The target is a hemerythrin-like metal-binding protein from Bacillota.

Target sequence: MPQIEWLDQYSVGVESIDNQHKELFERVNRLLNACAQGEGKRVLPEVLDFLGDYVVFHFSTEEKYMKEYLYPDYLAHKKEHDSFVETYKKFREEVEKEEAGVAAVIKTNRLIVDWLKNHILGTDRKLGTFLKEKMQLK

Its largely helical binding site is a hydrophobic strip bordered by lysines and arginines. A 68-residue minibinder lay with its second helix along this strip and an N-terminal loop at the edge.

Starting binder: PPVFFFLGMSKEALERLLEEKRRRRAELERRRRRGDDPNSEEIRDEILLLDIDIAMIEYYLAELDAQQ

Co-folded model of the target and the binder:
């Protein structure tokens, strides 16, 4: 059973971006369901590997659309991307030291929740509003 | 306050936080089901974030119990 559900209100209006966000939701659900079964530490490396690939592919996709449509807030949006990459890299190094399995799971959830709240529900939603308008007004 | 302070909290404090978040979620769910709230998008956003928090607090409490 999914712990969180994708809703249409999260859509940016670009299929590739929306699919990448849906993949993030699926991986969060995998972690949360594993945690409910006492298996959070076992699944954590898979979730972290996904995040590493996600930041490379997803950020490039969004930046391409922002450049194509001359998005006014491109620099602020990209700054969030760059900041997340730095935060993720530092966090990944800490987890690889393998000192506290439960704490690593909870800290990974913090990283994901902060990203959802500030970027996907905030900054990406602003991008989505802009792109939907520009693409419909062609 | 940051969602993640529960790593340093006592079990009793975690249980109180969990109850508080569950009550907040129930309140928001009632408003969401109504369907005409002008803040319906924000309500759904908060429910999403609450569901992740609740799941993690439940996980942490279960791990603390298992270590007894």
């Amino acid at each position: 059973m999914p712990q969180i559900e994708w809703l249409d209100q999260y859509s940016v209006g670009v299929e590739s971006i929306d699919n990448q966000h849906k993949e993030l939701f699926e991986r969060v659900n995998r972690l949360l369901n594993a945690c409910a079964q006492g298996e959070g530490k076992r699944v954590l490396p898979e979730v972290l590997d996904f995040l590493g690939d996600y930041v490379v592919f997803h950020f490039s996709t969004e930046e391409k659309y922002m450049k194509e449509y001359l998005y006014p807030d491109y620099l602020a949006h990209k700054k969030e991307h760059d900041s997340f990459v730095e935060t993720y890299k530092k966090f990944r190094e800490e987890v690889e030291k393998e000192e506290a399995g439960v704490a690593a799971v909870i800290k990974t959830n913090r990283l994901i929740v902060d990203w959802l709240k500030n970027h996907i529900l905030g900054t990406d939603r602003k991008l989505g509003t802009f792109l939907k308008e520009k693409m419909q007004l062609k | 306050p940051p969602v993640f302070f529960f790593l340093g909290m006592s079990k009793e404090a975690l249980e109180r936080l969990l109850e508080e978040k569950r009550r907040r979620r129930a309140e928001l769910e009632r408003r969401r089901r109504r369907g005409d709230d002008p803040n319906s998008e924000e309500i759904r956003d908060e429910i999403l974030l609450l569901d992740i928090d609740i799941a993690m607090i439940e996980y942490y409490l279960a791990e603390l119990d298992a270590q007894q």

All structures and binding outcomes here were predicted from models of the complex, and none was measured.

## Variant 1: D45→M

Binder D45, on helix 2, formed a salt bridge with target R125, hydrogen-bonded to Q9 and touched L121. With methionine, the modelled interface deteriorated sharply, and the binder could not be placed reliably. A neutral, hydrophobic side chain probably could not replace either polar interaction.

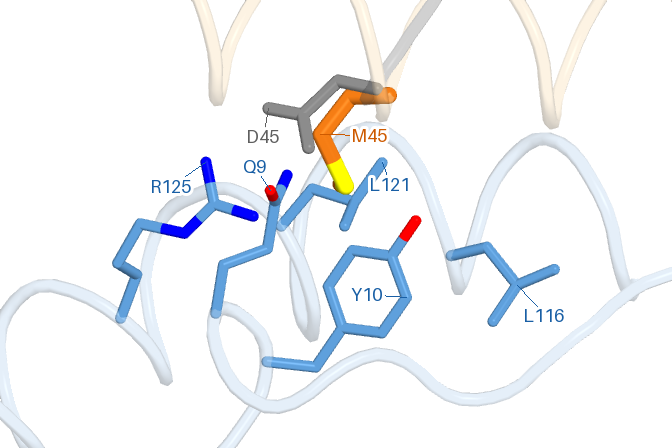
D45→M overlaid on the earlier pose near target Q9, L121 and R125, with the old side chain gray, the new one orange and target residues blue. Here and below, any dashes link polar atoms that lie close in one sampled model; the discussion ignores those that don't recur across predictions.

## Variant 2: A55→V + A62→M

On helix 2, A55 only grazed target L32, and A62 had no consistent partner. The calculation favored the pair, which entered the working design. V55 now packed against target L32 and M62 against A36, while binder M56 gained contact with target L32 and V105. Larger hydrophobic side chains plausibly filled spare room, though neither substitution was tested alone.

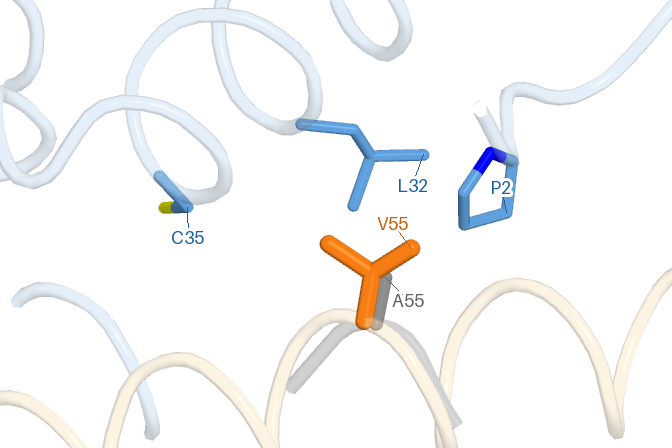
A55→V beside target P2, L32 and C35.

## Variant 3: R44→Y

R44, on helix 2, rested against target L7 and Q9. Tyrosine left the modelled interface essentially unchanged and was not adopted. It touched the same two residues, suggesting that packing mattered more here than charge.

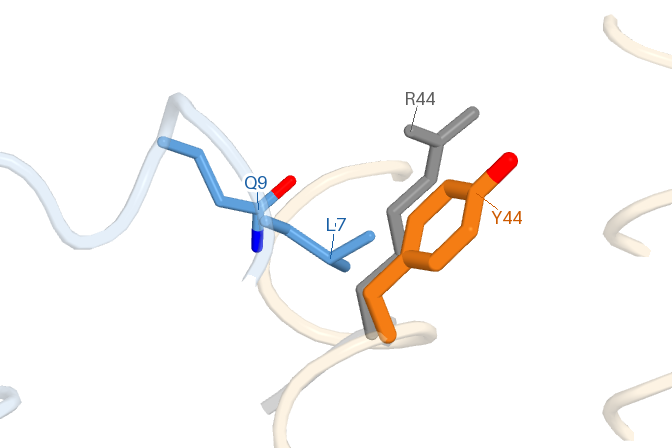
R44→Y beside target L7 and Q9.

## Variant 4: L49→A + E63→W

L49, midway along helix 2, touched target K117, while E63, near its end, touched target V102. This variant was strongly disfavored and gave no dependable pose. Alanine may have removed useful packing, or tryptophan may have crowded its neighbors; the effects could not be separated.

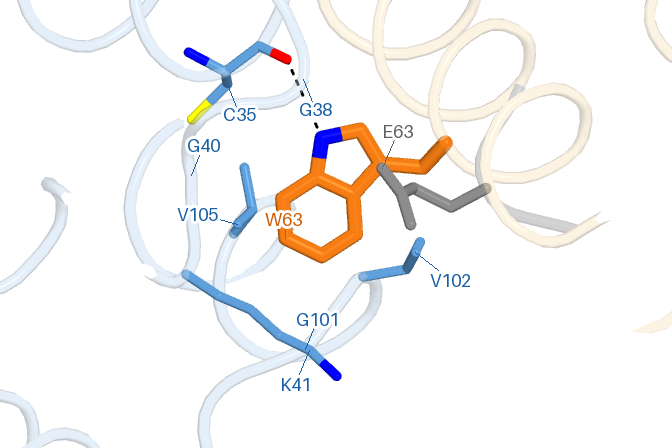
E63→W near target G38, K41 and V102.

## Variant 5: Y59→F

Y59, on helix 2, nestled among target C35, G38, G40, V102 and V105. Removing just its hydroxyl made the modelled interface deteriorate greatly, leaving the binder's position uncertain. The hydroxyl may have suited the exposed backbone around the glycines, although the working design showed no steady hydrogen bond there.

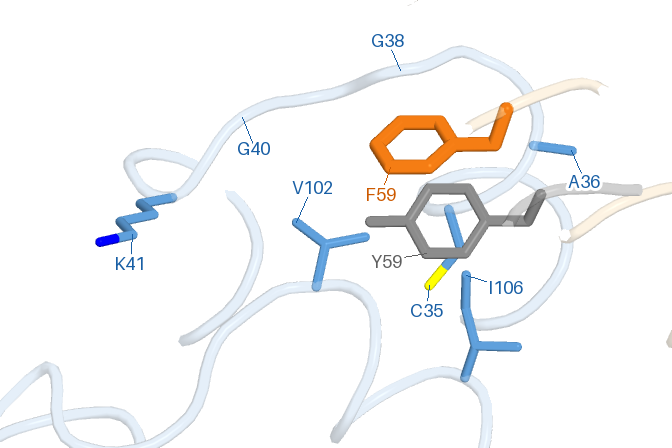
Y59→F among target C35, G38, G40 and V102.

## Variant 6: Y59→L

Leucine replaced the same ring beside target C35 and the two glycines. The calculation strongly disfavored it and found no convincing arrangement. Hydrophobicity alone was apparently insufficient without tyrosine's reach and polar tip.

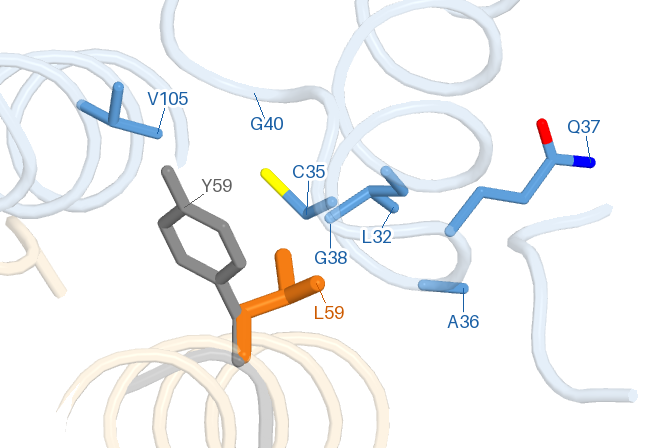
Y59→L overlaid on the earlier pose near target C35, G38 and V105.

## Variant 7: D45→L + D53→W

Both helix 2 aspartates formed salt bridges, D45 with target R125 and D53 with target R110. The modelled interface deteriorated severely, and no reliable complex emerged. Losing two charge pairs was a likely cause, though each substitution's share was unknown.

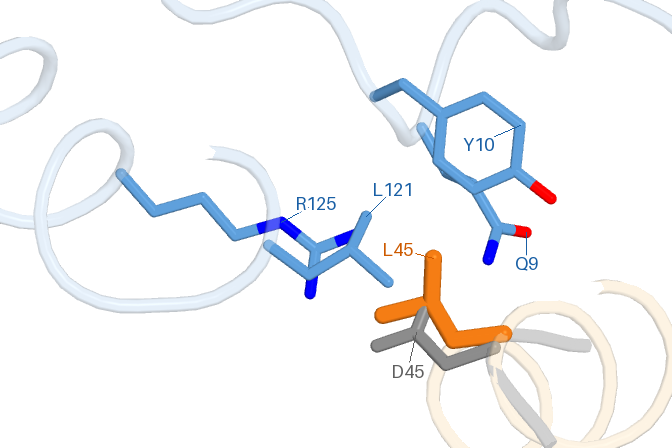
D45→L overlaid on the earlier pose near target Q9, L121 and R125.

## Variant 8: R44→F

Phenylalanine replaced the arginine lying against target L7 and Q9. The calculation had no clear preference, so R44 stayed. Like tyrosine, this ring preserved both contacts, presumably by standing in for arginine's hydrocarbon stem.

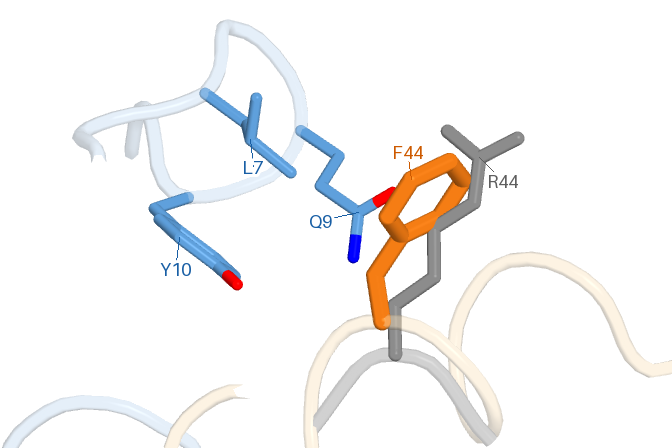
R44→F beside target L7, Q9 and Y10.

## Variant 9: D45→R

This substitution reversed the charge facing target R125 and Q9. It was disfavored. The binder adopted a different pose, in which R45 formed a salt bridge with target E80, hydrogen-bonded to T123 and touched W115, N118 and H119. Repulsion from target R125 may have encouraged the move, and the new contacts apparently did not compensate.

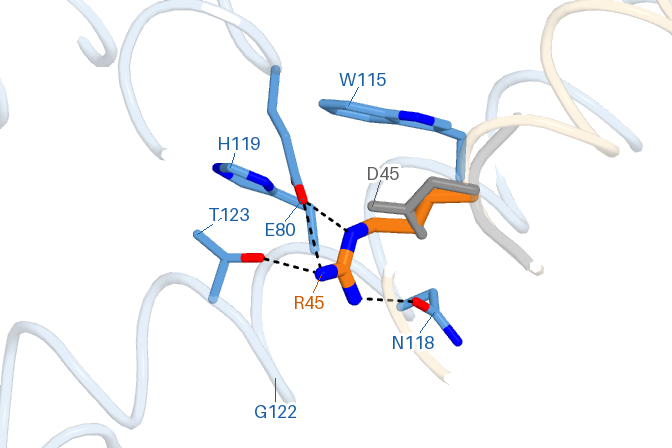
D45→R near target E80, W115 and T123, with the old binder overlaid on the new pose.

## Variant 10: L7→D + L49→Q

The binder's own L7, in the loop, packed against target A103, I106 and K107, and L49 against target K117. A large deterioration of the modelled interface followed. D7 had no stable partner, Q49 merely brushed target R110, and the pose shifted, with binder E41 losing its salt bridge to target R125 and its backbone hydrogen bond to Q9. One or both leucines probably helped hold the binder in register.

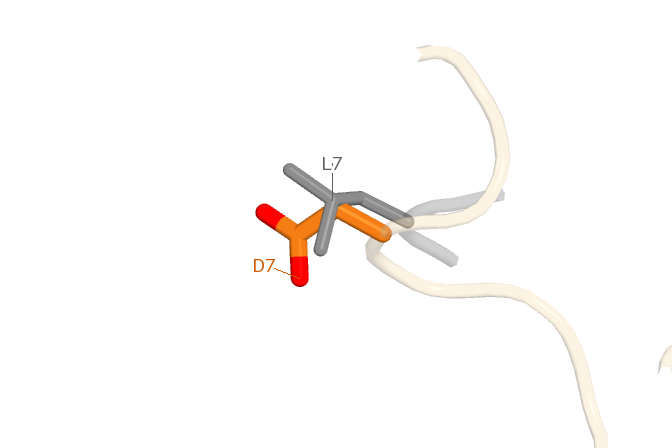
L7→D with the old binder overlaid on the new pose and no target residue close enough to draw.

## Variant 11: D45→A

Alanine trimmed away the carboxylate that engaged target Q9 and R125. The variant was heavily disfavored. A45 made no lasting contact, and binder E41 and R44 lost interactions with the same patch, although Y59 gained a hydrogen bond to the backbone of target K41. Since small, hydrophobic and positive replacements all fared worse, the carboxylate itself seemed important.

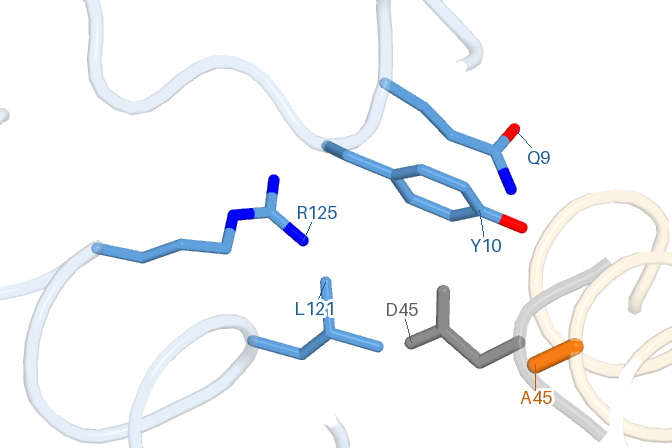
D45→A near target Q9, L121 and R125.

## Variant 12: M56→K + E63→D

M56, on helix 2, lay among target L32, C35, V105, I106 and N109, while E63 touched target V102. The modelled interface deteriorated badly, with no trustworthy placement. Burying lysine's charge in mostly nonpolar surroundings was a plausible cause, but this pair alone could not establish it.

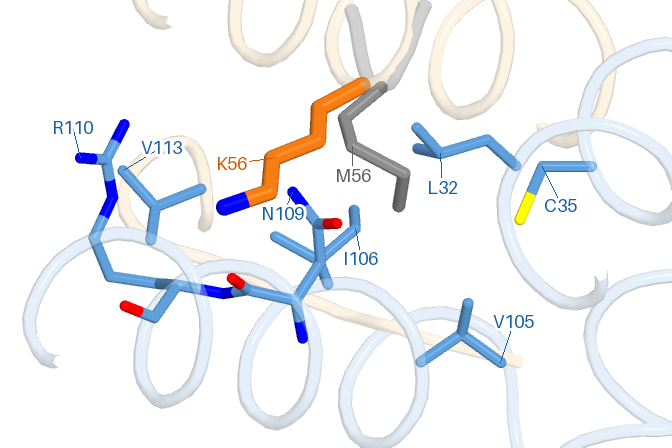
M56→K overlaid on the earlier pose among target L32, C35, V105, I106 and N109.

## Variant 13: D53→N

D53 paired with target R110, and asparagine offered a similar shape without the charge. The calculation strongly disfavored the swap and could not settle on a pose. That pointed to the salt bridge as an important anchor.

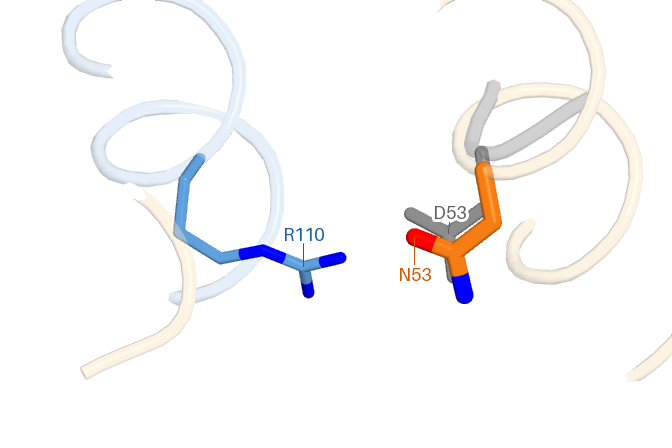
D53→N overlaid on the earlier pose beside target R110.

## Variant 14: E58→D + Y59→I

E58, on helix 2, had no regular target contact, whereas Y59 occupied the patch around target C35, G38 and G40. The pair was strongly disfavored, and its binding geometry remained unresolved. Given the earlier substitutions at position 59, losing tyrosine was the likelier cause, though aspartate also suits helices less than glutamate does.

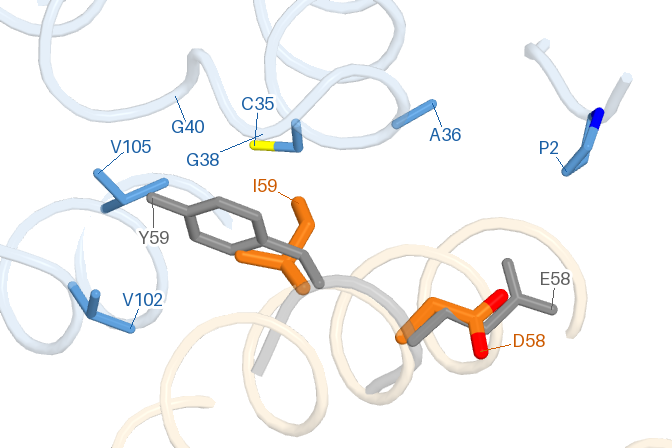
E58→D + Y59→I overlaid on the earlier pose near target C35, G38 and V105.

## Variant 15: F4→D

F4, in the binder's loop, leaned on target K107. With aspartate the modelled interface improved, and the substitution joined the working design. D4 only skimmed target K107 and R110. Elsewhere, binder L49 regained a contact with target L121, while M56 lost target L32 and Y59 lost target V102. These contacts did not readily explain the gain, but longer-range attraction to the two basic residues may have contributed.

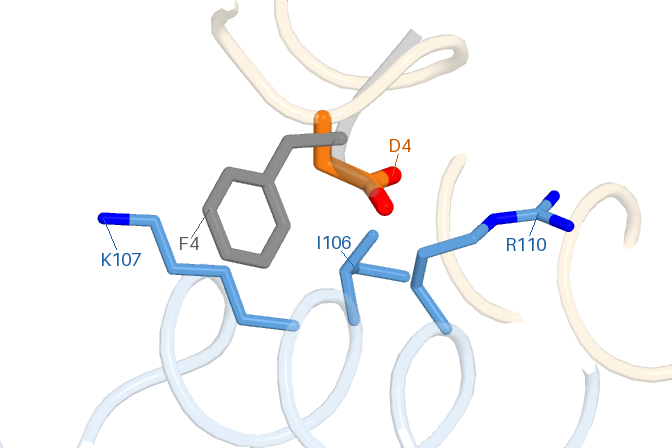
F4→D near target I106, K107 and R110.

## Variant 16: E63→D

The glutamate touching target V102 was shortened by one methylene, this time alone. The modelled interface held about level, and E63 was retained. D63 still touched target V102, which gained contact with binder Y59 and lost it with Y60; Y59 also hydrogen-bonded to the backbone of target K41. This tolerance implicated M56→K in variant 12, although the working design had since changed.

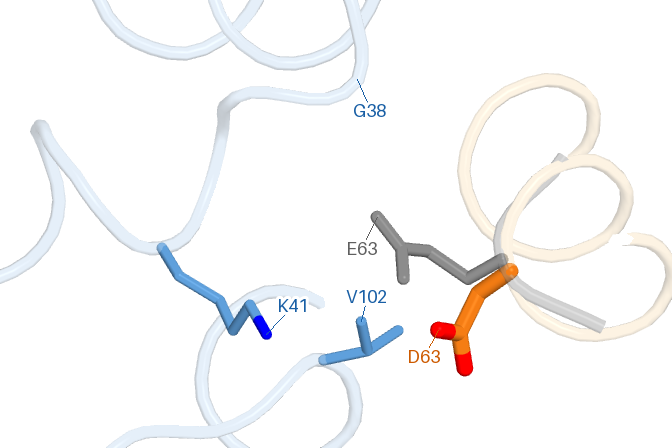
E63→D near target G38, K41 and V102.

## Variant 17: Y59→D

Y59 now contacted target C35, G38, G40 and V105. Aspartate was heavily disfavored, yielding no credible pose. Like the other replacements here, it probably could not supply both a broad packing surface and a far-reaching polar group.

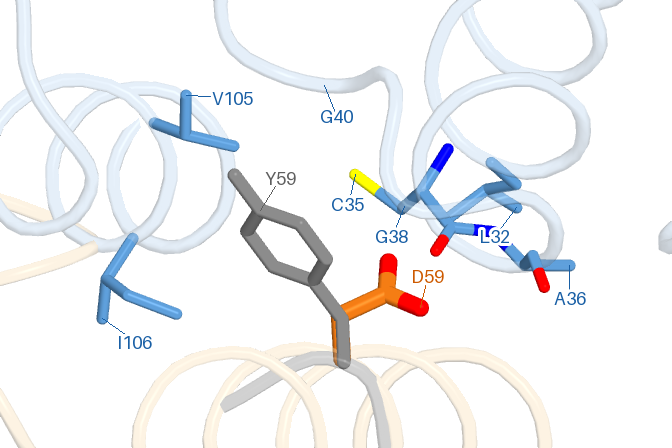
Y59→D overlaid on the earlier pose near target C35, G38, G40 and V105.

## Variant 18: E63→R

Arginine put a longer, positive side chain where E63 met target V102. The modelled interface deteriorated steeply, and the binder had no well-defined position. Since aspartate was tolerated, added bulk or repulsion from nearby target K41 seemed a reasonable explanation.

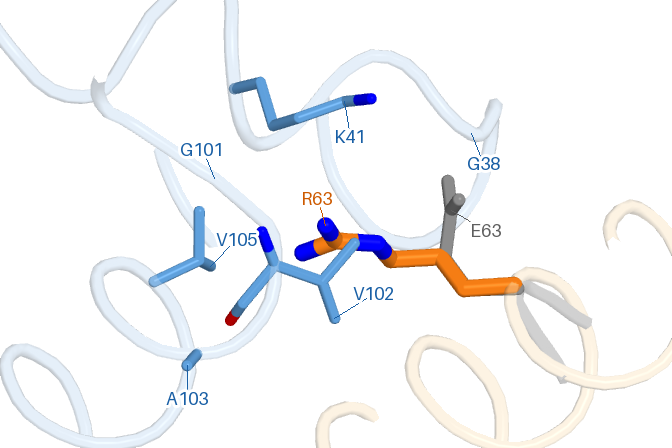
E63→R overlaid on the earlier pose near target K41 and V102.

## The final design

The best design carried F4→D + A55→V + A62→M. The calculation strongly favored it over the start and predicted its interface with confidence.

Final binder: PPVDFFLGMSKEALERLLEEKRRRRAELERRRRRGDDPNSEEIRDEILLLDIDIVMIEYYLMELDAQQ

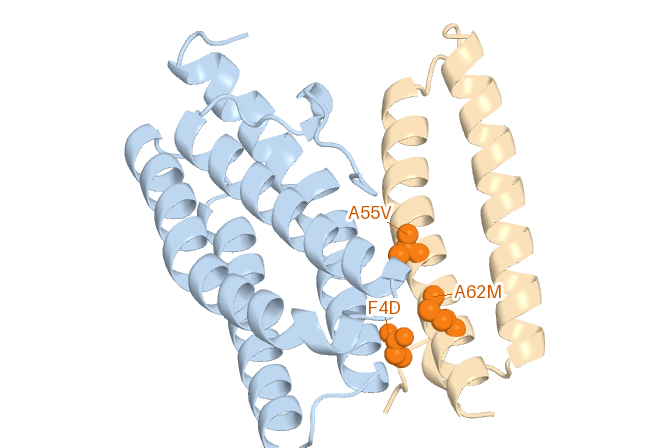
The whole final complex, with the target pale blue, the binder pale orange and the side chains changed from the start as orange spheres.

Against this target, the predictions favored a helix with a hydrophobic face and acidic edges. Binder L48, L49, I52, V55, M56 and Y60 covered the strip from target F25 and L121 through L32 to V102, while loop residues F6 and L7 covered target I106. Several of these were never varied, and M62 was not among the final contacts, leaving its contribution uncertain.

The clearest predicted preferences were for aspartate at binder position 45 facing target Q9 and R125, aspartate at 53 facing target R110, and tyrosine at 59 beside target C35. Aspartate was also favored at position 4, either acid served at 63, and 44 tolerated aromatic rings. The predictions argued against neutralizing D45 or D53, replacing Y59 even with phenylalanine, or placing arginine at 45 or 63. Less directly, they warned against burying a charge at 56 or making both L7 and L49 of the binder polar.